# Antibody interface changes against the mRNA interferase MazF

Target, bacterial MazF: MRGSLITVAIRGDFGKPRPALVIQANQFSEHTSITVLPITSTLIAAPLLRVTIEPNSENGLLKPSQVMIDKIVTVRCDKISSIFGYIHTDEMIQIERCLAVFLGIVK

Starting antibody Fv, numbered sequentially along each chain: VH: QVQLVQSGAEVKKPGASVKVSCKGSGYAFKYYNMHWVRQAPGQRLEWIGEIMPGFELAKYNQKFKGRVTLTVDISASTAYMELSSLRSEDTAVYYCARIAVRSPNGIWGQGTLVTVSS VL: DVVMTQSPLSLPVTPGEPASISCRSSQSLLQFEDYIDLNWYLQKPGQSPQLLIYGAKKRYSGVPDRFSGSGSGTDFTLKISRVEAEDVGVYYCMQTLEKPFTFGQGTKVEIK

Backbone model:
């Protein structure tokens, strides 16, 4: 479901599940794969490529974390380990704007 | 406040099925896994499975595969566990829970005693 | 399946004294970015389990600071700095590294 925070095994992370944000539109929720943005607690200064999310009770994050705009990935749904929260609408809008710029959809 | 409230105790005969409900309140139900755990008398806790409500995707402990079905009704914020082909060894308290998996989830339901006897 | 082994299985205590419970996993529970997939629970008599510690070291909301968790890798410890009468019950460790999630045998803490 779009806006959900999940843990998922992504190639290149030693097979260990990591947090990720679901960005796939809900109309494709019956698909056998899901498109996500990985989340890291290693914070860097890259404002067009990283959106910082502070932990709260709704998002379930344990640490200040960054959504990785430039690391969009599609994985099989069987790689999902859990759902543990969701991103609030205002943060989701910010993430969507950064993603649209990164993908060249908006000028 | 987050609460999980389960259906009442059940007495069943061997070979029957039981369906336990777990109503969540005080949180956005569809965004958090619901887990099911049981405890037979004098024994350790045993994980049965989980359901991801927003995906309606369940994962099961293989020990129970084929006998357990996990479902949700998102509009009612309720999770269900159905256990079929009951045996006397299935006598236990069954819990629903939000389990901490790299997140601060820790709320458990009050438990539902299921007794299987002839 | 990841096997969780607790010791001791029975721990009689005198109120006001410290208590220590050990938990060992058959595989490392250390994750990428320093997450540790280990929880501690207390099940008081007649009650459902309640979360004390998650991530091996993080105290759950409302849990008194006399409870602390430590360890990494395969060896974990729950400490109670001064046992109170309300702390009696069975303590469980649980791994959340891989499914099925598994619990230790439990440690029954009771007043001498």
């Amino acid at each position: 479901m779009r806006g959900s925070l999940i843990t998922v095994a992504i190639r290149g992370d030693f097979g260990k599940p990591r947090p990720a944000l679901v960005i796939q539109a809900n109309q494709f929720s019956e698909h056998t794969s899901i498109t996500v943005l990985p989340i890291t607690s290693t914070l860097i200064a890259a404002p067009l490529l990283r959106v910082t999310i502070e932990p709260n009770s709704e998002n379930g994050l344990l640490k200040p974390s960054q959504v990785m705009i430039d690391k969009i990935v599609t994985v099989r749904c069987d790689k999902i380990s859990s759902i543990f929260g969701y991103i609030h609408t205002d943060e989701m809008i910010q993430i969507e704007r950064c993603l649209a710029v990164f993908l060249g959809i908006v000028k | 406040q987050v609460q999980l409230v389960q259906s009442g105790a059940e007495v069943k005969k061997p070979g029957a099925s039981v369906k336990v409900s777990c109503k969540g309140s005080g949180y956005a139900f569809k965004y958090y896994n619901m887990h099911w755990v049981r405890q037979a008398p004098g024994q350790r806790l045993e994980w049965i499975g989980e359901i991801m409500p927003g995906f309606e995707l369940a994962k099961y402990n293989q020990k129970f595969k084929g006998r357990v079905t996990l479902t949700v009704d998102i509009s009612a914020s309720t999770a269900y566990m159905e256990l079929s082909s009951l045996r006397s060894e299935d006598t236990a308290v069954y819990y629903c829970a939000r389990i901490a998996v790299r997140s601060p989830n820790g709320i458990w339901g009050q438990g539902t005693l299921v007794t299987v006897s002839s | 399946d990841v096997v969780m082994t607790q010791s001791p299985l029975s721990l009689p205590v005198t109120p006001g004294e410290p208590a220590s419970i050990s938990c060992r996993s058959s595989q490392s529970l250390l994750q990428f970015e320093d997450y540790i997939d280990l929880n501690w629970y207390l099940q008081k008599p007649g009650q459902s389990p309640q979360l004390l510690i998650y991530g091996a070291k993080k105290r759950y909301s409302g849990v008194p600071d006399r409870f602390s968790g430590s360890g990494s890798g395969t060896d974990f410890t729950l400490k109670i700095s001064r046992v109170e009468a309300e702390d009696v019950g069975v303590y469980y460790c649980m791994q959340t590294l891989e499914k099925p999630f598994t619990f230790g045998q439990g440690t029954k803490v009771e007043i001498k």

All structures and binding effects described here were computed, and none was measured.

## Heavy E50->Q + light D34->Y

The first candidate, heavy E50->Q + light D34->Y, was predicted to diminish binding, so the starting design remained the current lead. Heavy E50 had only grazed target S81, and light D34 target K63. The candidate could not be placed reliably on MazF, and such faint contacts did not explain the loss.

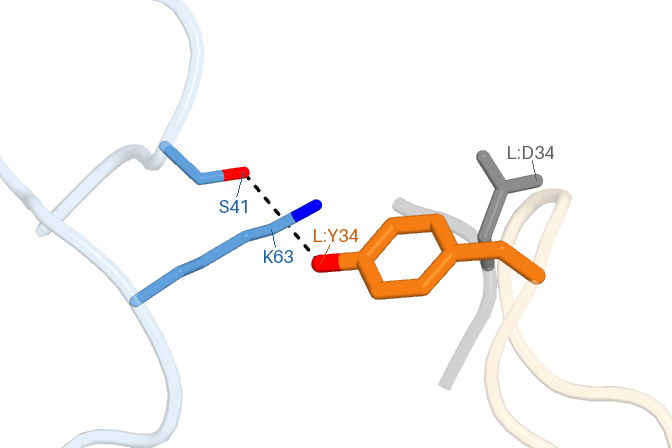
Light D34->Y near target S41 and K63, with the old side chain gray, the new one orange and target residues blue. In every panel, a dashed line is a polar contact in that particular model; some don't hold up in repeat predictions, and the text doesn't count them.

## Light E33->L

Light E33->L made the antibody far less likely to bind, by the model. The glutamate had rested against target T40 and S41 and hydrogen-bonded to both. Leucine, whose side chain cannot form hydrogen bonds, gave no dependable structure and probably suited this polar loop poorly.

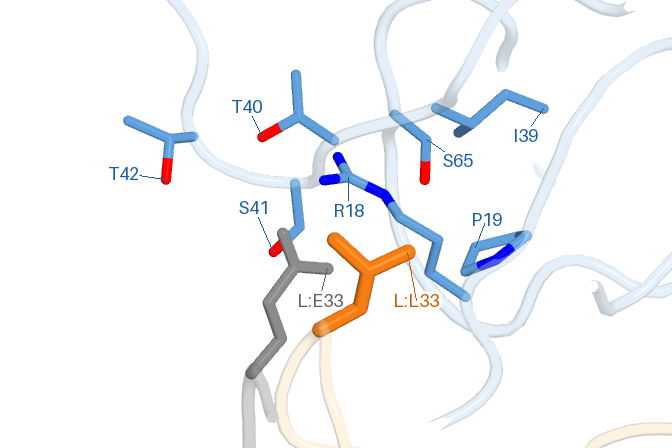
Light E33->L among target residues including T40, S41 and T42.

## Heavy N105->D + light E33->R

Together, heavy N105->D + light E33->R were predicted to diminish binding sharply. Heavy N105 had merely brushed target F84, whereas light E33 had bonded to target T40 and S41. The new complex was uncertain. Replacing an acceptor with a long, positive donor plausibly broke those bonds, although neither change was tested alone.

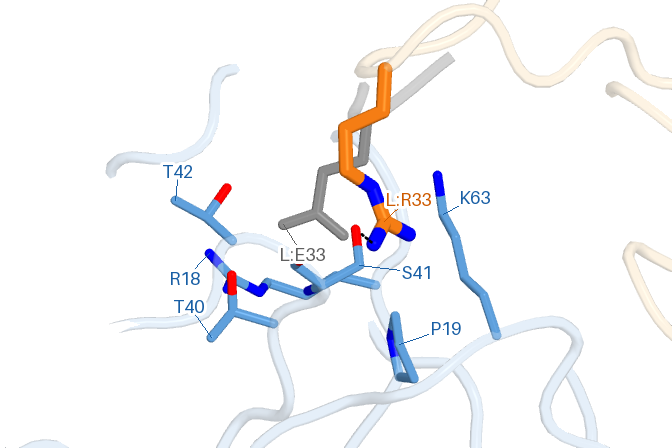
Light E33->R near target T40, S41 and K63.

## Heavy F55->Q

By the model, binding was much less likely with heavy F55->Q. This CDR-H2 ring had lain against target I34, I80 and I83. No reliable arrangement emerged for glutamine, whose polar amide was presumably a poor cover for a cluster of isoleucines.

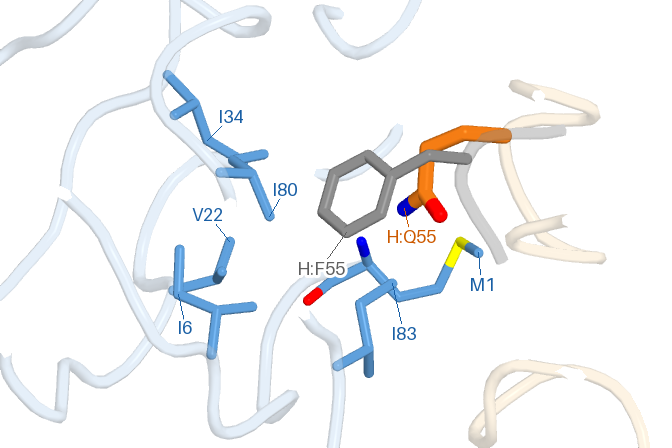
Heavy F55->Q beside target I6, I34, I80 and I83.

## Light E33->N

The candidate carrying light E33->N was less likely to bind, by the model. The bonds to target T40 and S41 disappeared, and asparagine held no lasting contact. Polarity alone seemed insufficient without glutamate's reach or charge.

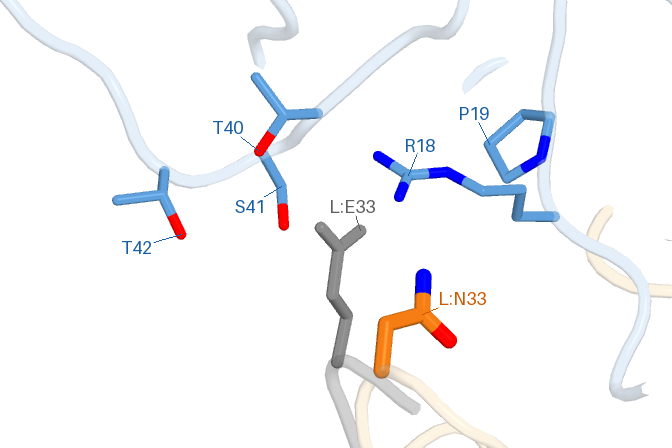
Light E33->N with target R18, P19, T40, S41 and T42.

## Heavy Y32->H + heavy N33->M

Heavy Y32->H + heavy N33->M was predicted to boost binding, and this candidate became the current lead. In CDR-H1, histidine gave up tyrosine's packing against target F84 and G85 and its bond to the target E58 backbone. Methionine still lay against target S82 but lacked asparagine's bonds to target I83.

Elsewhere, heavy L57 met target C77, heavy S103 bonded to the target F84 backbone, and light F32 met target P19. Heavy Y31, R102 and P104 lost links to target G85, P17 and G60, respectively. This mixed exchange offered no clear explanation, and neither change could take sole credit.

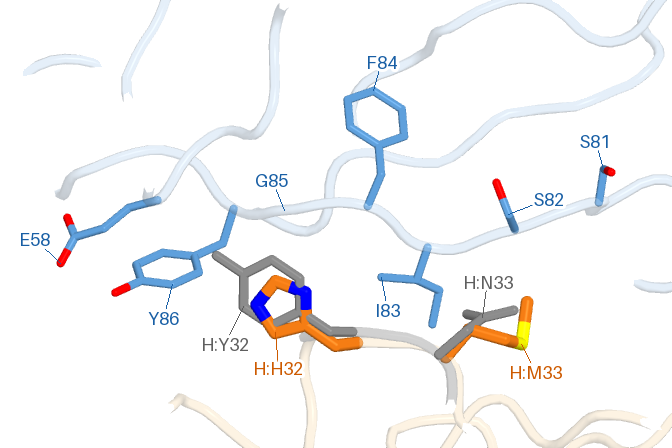
Heavy Y32->H + heavy N33->M near target E58 and S81 through Y86.

## Heavy K30->Y

With heavy K30->Y, the model rated binding far less likely than for the current lead. The CDR-H1 lysine had leaned on target M1. A rigid ring may have fitted worse than a flexible chain, but there was no trustworthy structure to confirm this.

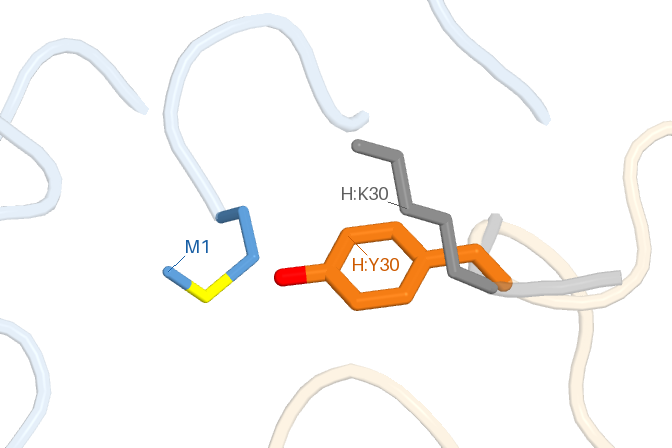
Heavy K30->Y next to target M1.

## Heavy K59->F

The CDR-H2 change heavy K59->F was predicted to diminish binding. Lysine had hydrogen-bonded to the backbone of target D78 and I80. Phenylalanine instead pressed against target C77, D78 and I80, while the antibody shifted and heavy M52 lost contact with target I80. The added packing apparently did not repay these losses.

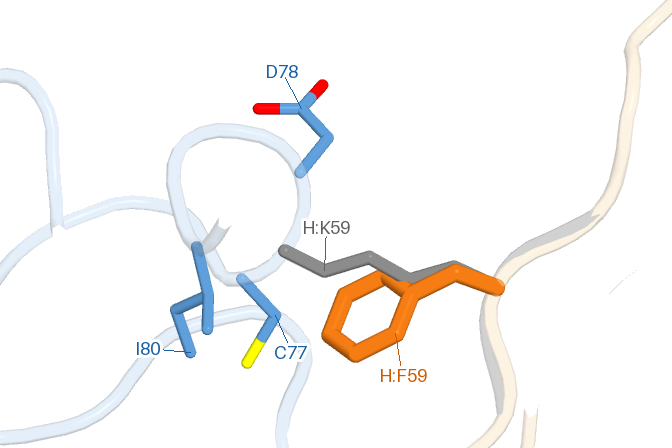
Heavy K59->F near target C77, D78 and I80, with the old binder laid onto the new pose.

## Heavy K59->V + light F32->Q

Combining heavy K59->V + light F32->Q left the antibody far less likely to bind, by the model. Valine could not supply lysine's bonds to target D78 and I80, and glutamine replaced a ring that had rested on target R18 and P19. Either loss could have mattered, and the new contacts were unresolved.

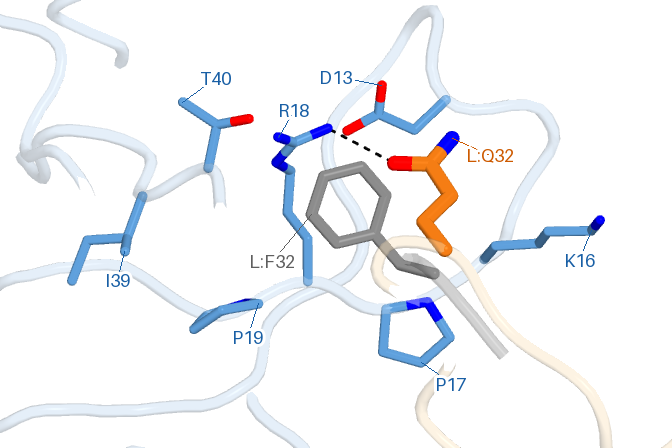
Light F32->Q among target residues including R18 and P19.

## Heavy M52->G

Heavy M52->G was predicted to diminish binding. Methionine had packed against target I80 and I83, whereas glycine scarcely reached I83, and heavy L57 also parted from target C77. Removing the side chain probably left a gap over the hydrophobic patch.

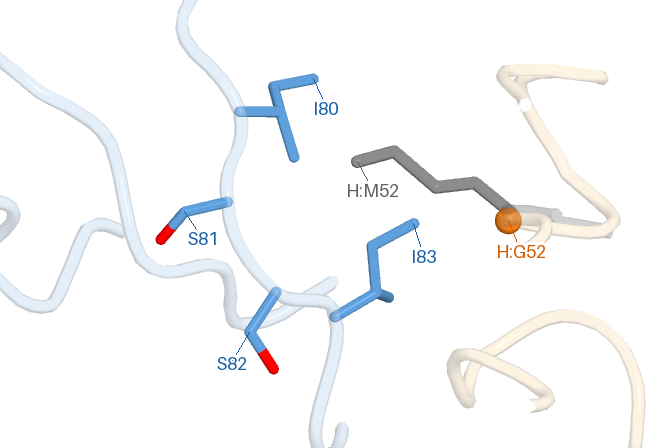
Heavy M52->G beside target I80 through I83.

## Heavy R102->M

The model rated heavy R102->M more likely to bind, and the change joined the current lead. In CDR-H3, arginine had skimmed target G60 and L62; methionine lightly touched these plus target T7 and P17. Heavy A28 regained target Y86, and heavy Y31 regained target S4 and its backbone bond to target G85. Heavy L57 lost target C77, and heavy S103 its bond to target F84. An uncharged side chain may have suited this largely nonpolar spot and let CDR-H1 settle.

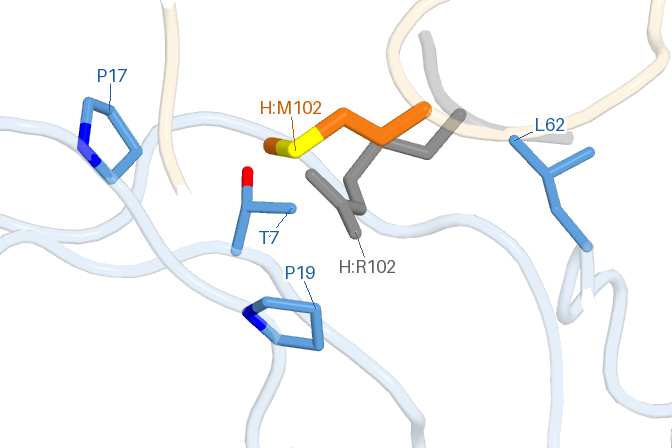
Heavy R102->M with target T7, P17, P19 and L62.

## Heavy G54->V + heavy F55->Q

The pair heavy G54->V + heavy F55->Q was predicted to diminish binding greatly. Glycine had just reached target M1, while phenylalanine had covered target I6, I34 and I83. No credible complex resulted. Heavy F55->Q alone had fared similarly, so losing the ring could have sufficed, and valine's effect remained unknown.

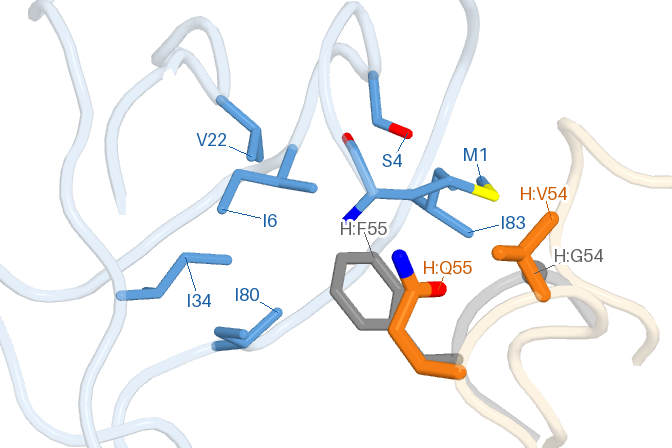
Heavy G54->V + heavy F55->Q near target M1, I6, I34 and I83, with the candidate laid onto the earlier design's pose.

## Heavy Y31->T

After heavy Y31->T, binding was far less likely, by the model. Tyrosine had spanned target M1, S4, G85 and Y86, with a backbone-to-backbone bond to G85. The candidate's placement was uncertain, but threonine was probably too small to cover that surface.

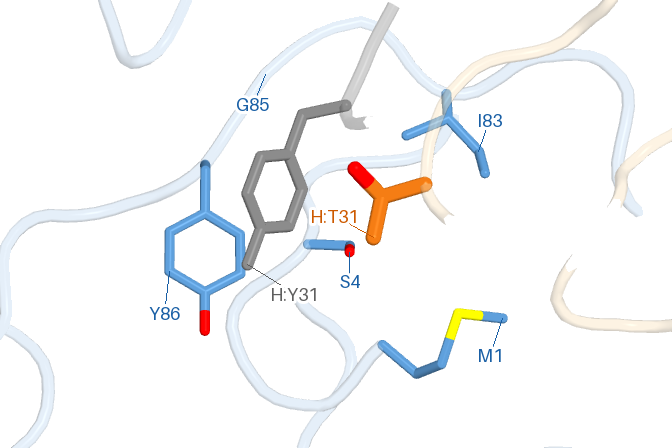
Heavy Y31->T with target M1, S4, I83, G85 and Y86.

## Light Q31->G

Light Q31->G was predicted to boost binding and was kept in the current lead. Glutamine had made glancing contact with target K16 and P17, and glycine only with K16. These contacts did not explain the gain, although glycine may have eased the conformation of CDR-L1.

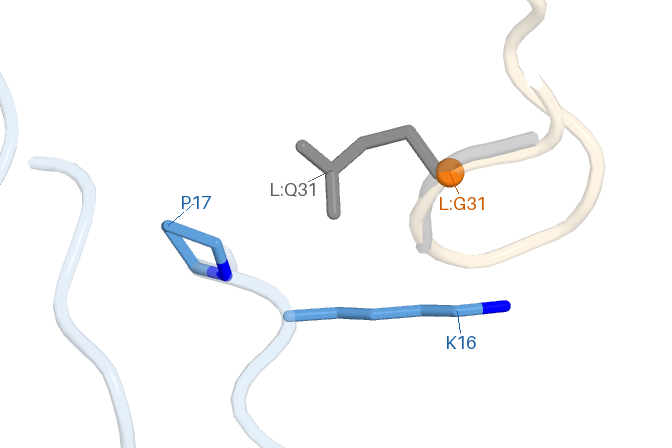
Light Q31->G beside target K16 and P17.

## Heavy H32->Y

Heavy H32->Y made binding more likely, by the model, and this candidate became the current lead. Histidine had by then bonded to the target F84 backbone. Tyrosine instead packed against target F84 and G85 and bonded to the target E58 backbone, though heavy A28 lost target Y86. Its longer, hydroxyl-tipped side chain appeared to bridge strand and loop. This hinted that heavy N33->M had driven the earlier paired gain, although that change was never tested alone.

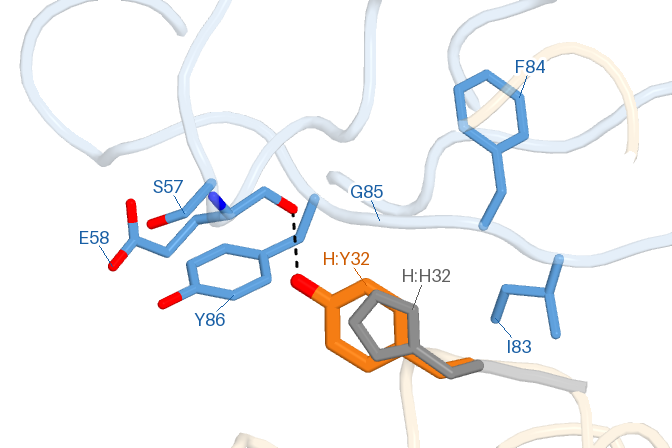
Heavy H32->Y near target E58, F84 and G85.

## Heavy F55->A + light E33->D

Heavy F55->A + light E33->D was predicted to diminish binding steeply. Alanine lost the ring's hold on target I6, I34, I80 and I83. Aspartate kept a bond to target S41 and formed a salt bridge with target K63, but lost target T40. Elsewhere, packing appeared at target P19 and Y86, while links to target T7, S81 and S82 were lost. Both shortened side chains plausibly contributed, in unknown shares.

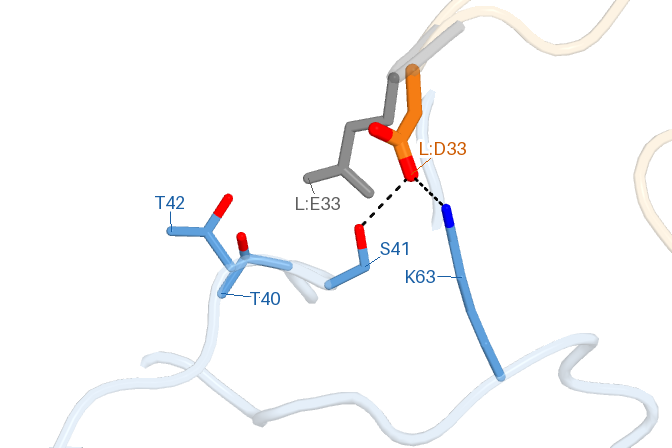
Light E33->D with target T40, S41, T42 and K63.

## Heavy N33->M + heavy R102->M + light Q31->G

The best design overall carried these three changes, with tyrosine back at heavy position 32. By the model, it was far more likely to bind than the start, and its interface was predicted with confidence.

Final sequence: VH: QVQLVQSGAEVKKPGASVKVSCKGSGYAFKYYMMHWVRQAPGQRLEWIGEIMPGFELAKYNQKFKGRVTLTVDISASTAYMELSSLRSEDTAVYYCARIAVMSPNGIWGQGTLVTVSS VL: DVVMTQSPLSLPVTPGEPASISCRSSQSLLGFEDYIDLNWYLQKPGQSPQLLIYGAKKRYSGVPDRFSGSGSGTDFTLKISRVEAEDVGVYYCMQTLEKPFTFGQGTKVEIK

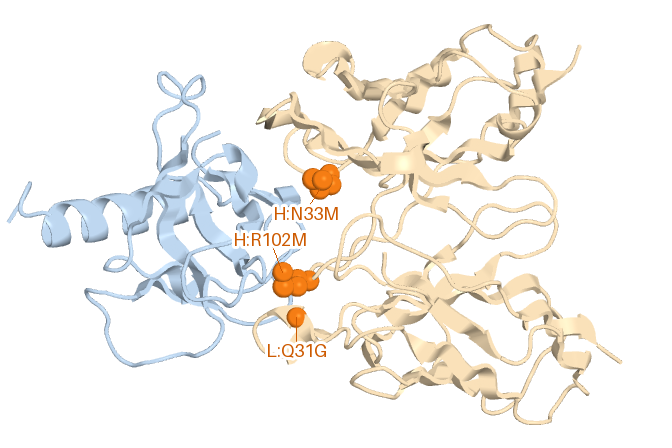
The whole final complex, with MazF pale blue, the antibody pale orange and side chains that differ from the start as orange spheres.

The predictions favored large hydrophobic side chains over MazF's isoleucine cluster, supplied by heavy M52 and F55, and tyrosines at heavy 31 and 32 along target F84 to Y86. Methionine was retained at heavy 33, against target S82, and preferred to arginine at heavy 102, against target T7. Glycine was preferred to glutamine at light 31.

At polar sites, they favored long hydrogen-bonding side chains: light E33 for target T40 and S41, and heavy K59 for the target I80 backbone. They argued against replacing either, shrinking heavy Y31 or M52, making heavy F55 polar, or putting tyrosine at heavy 30.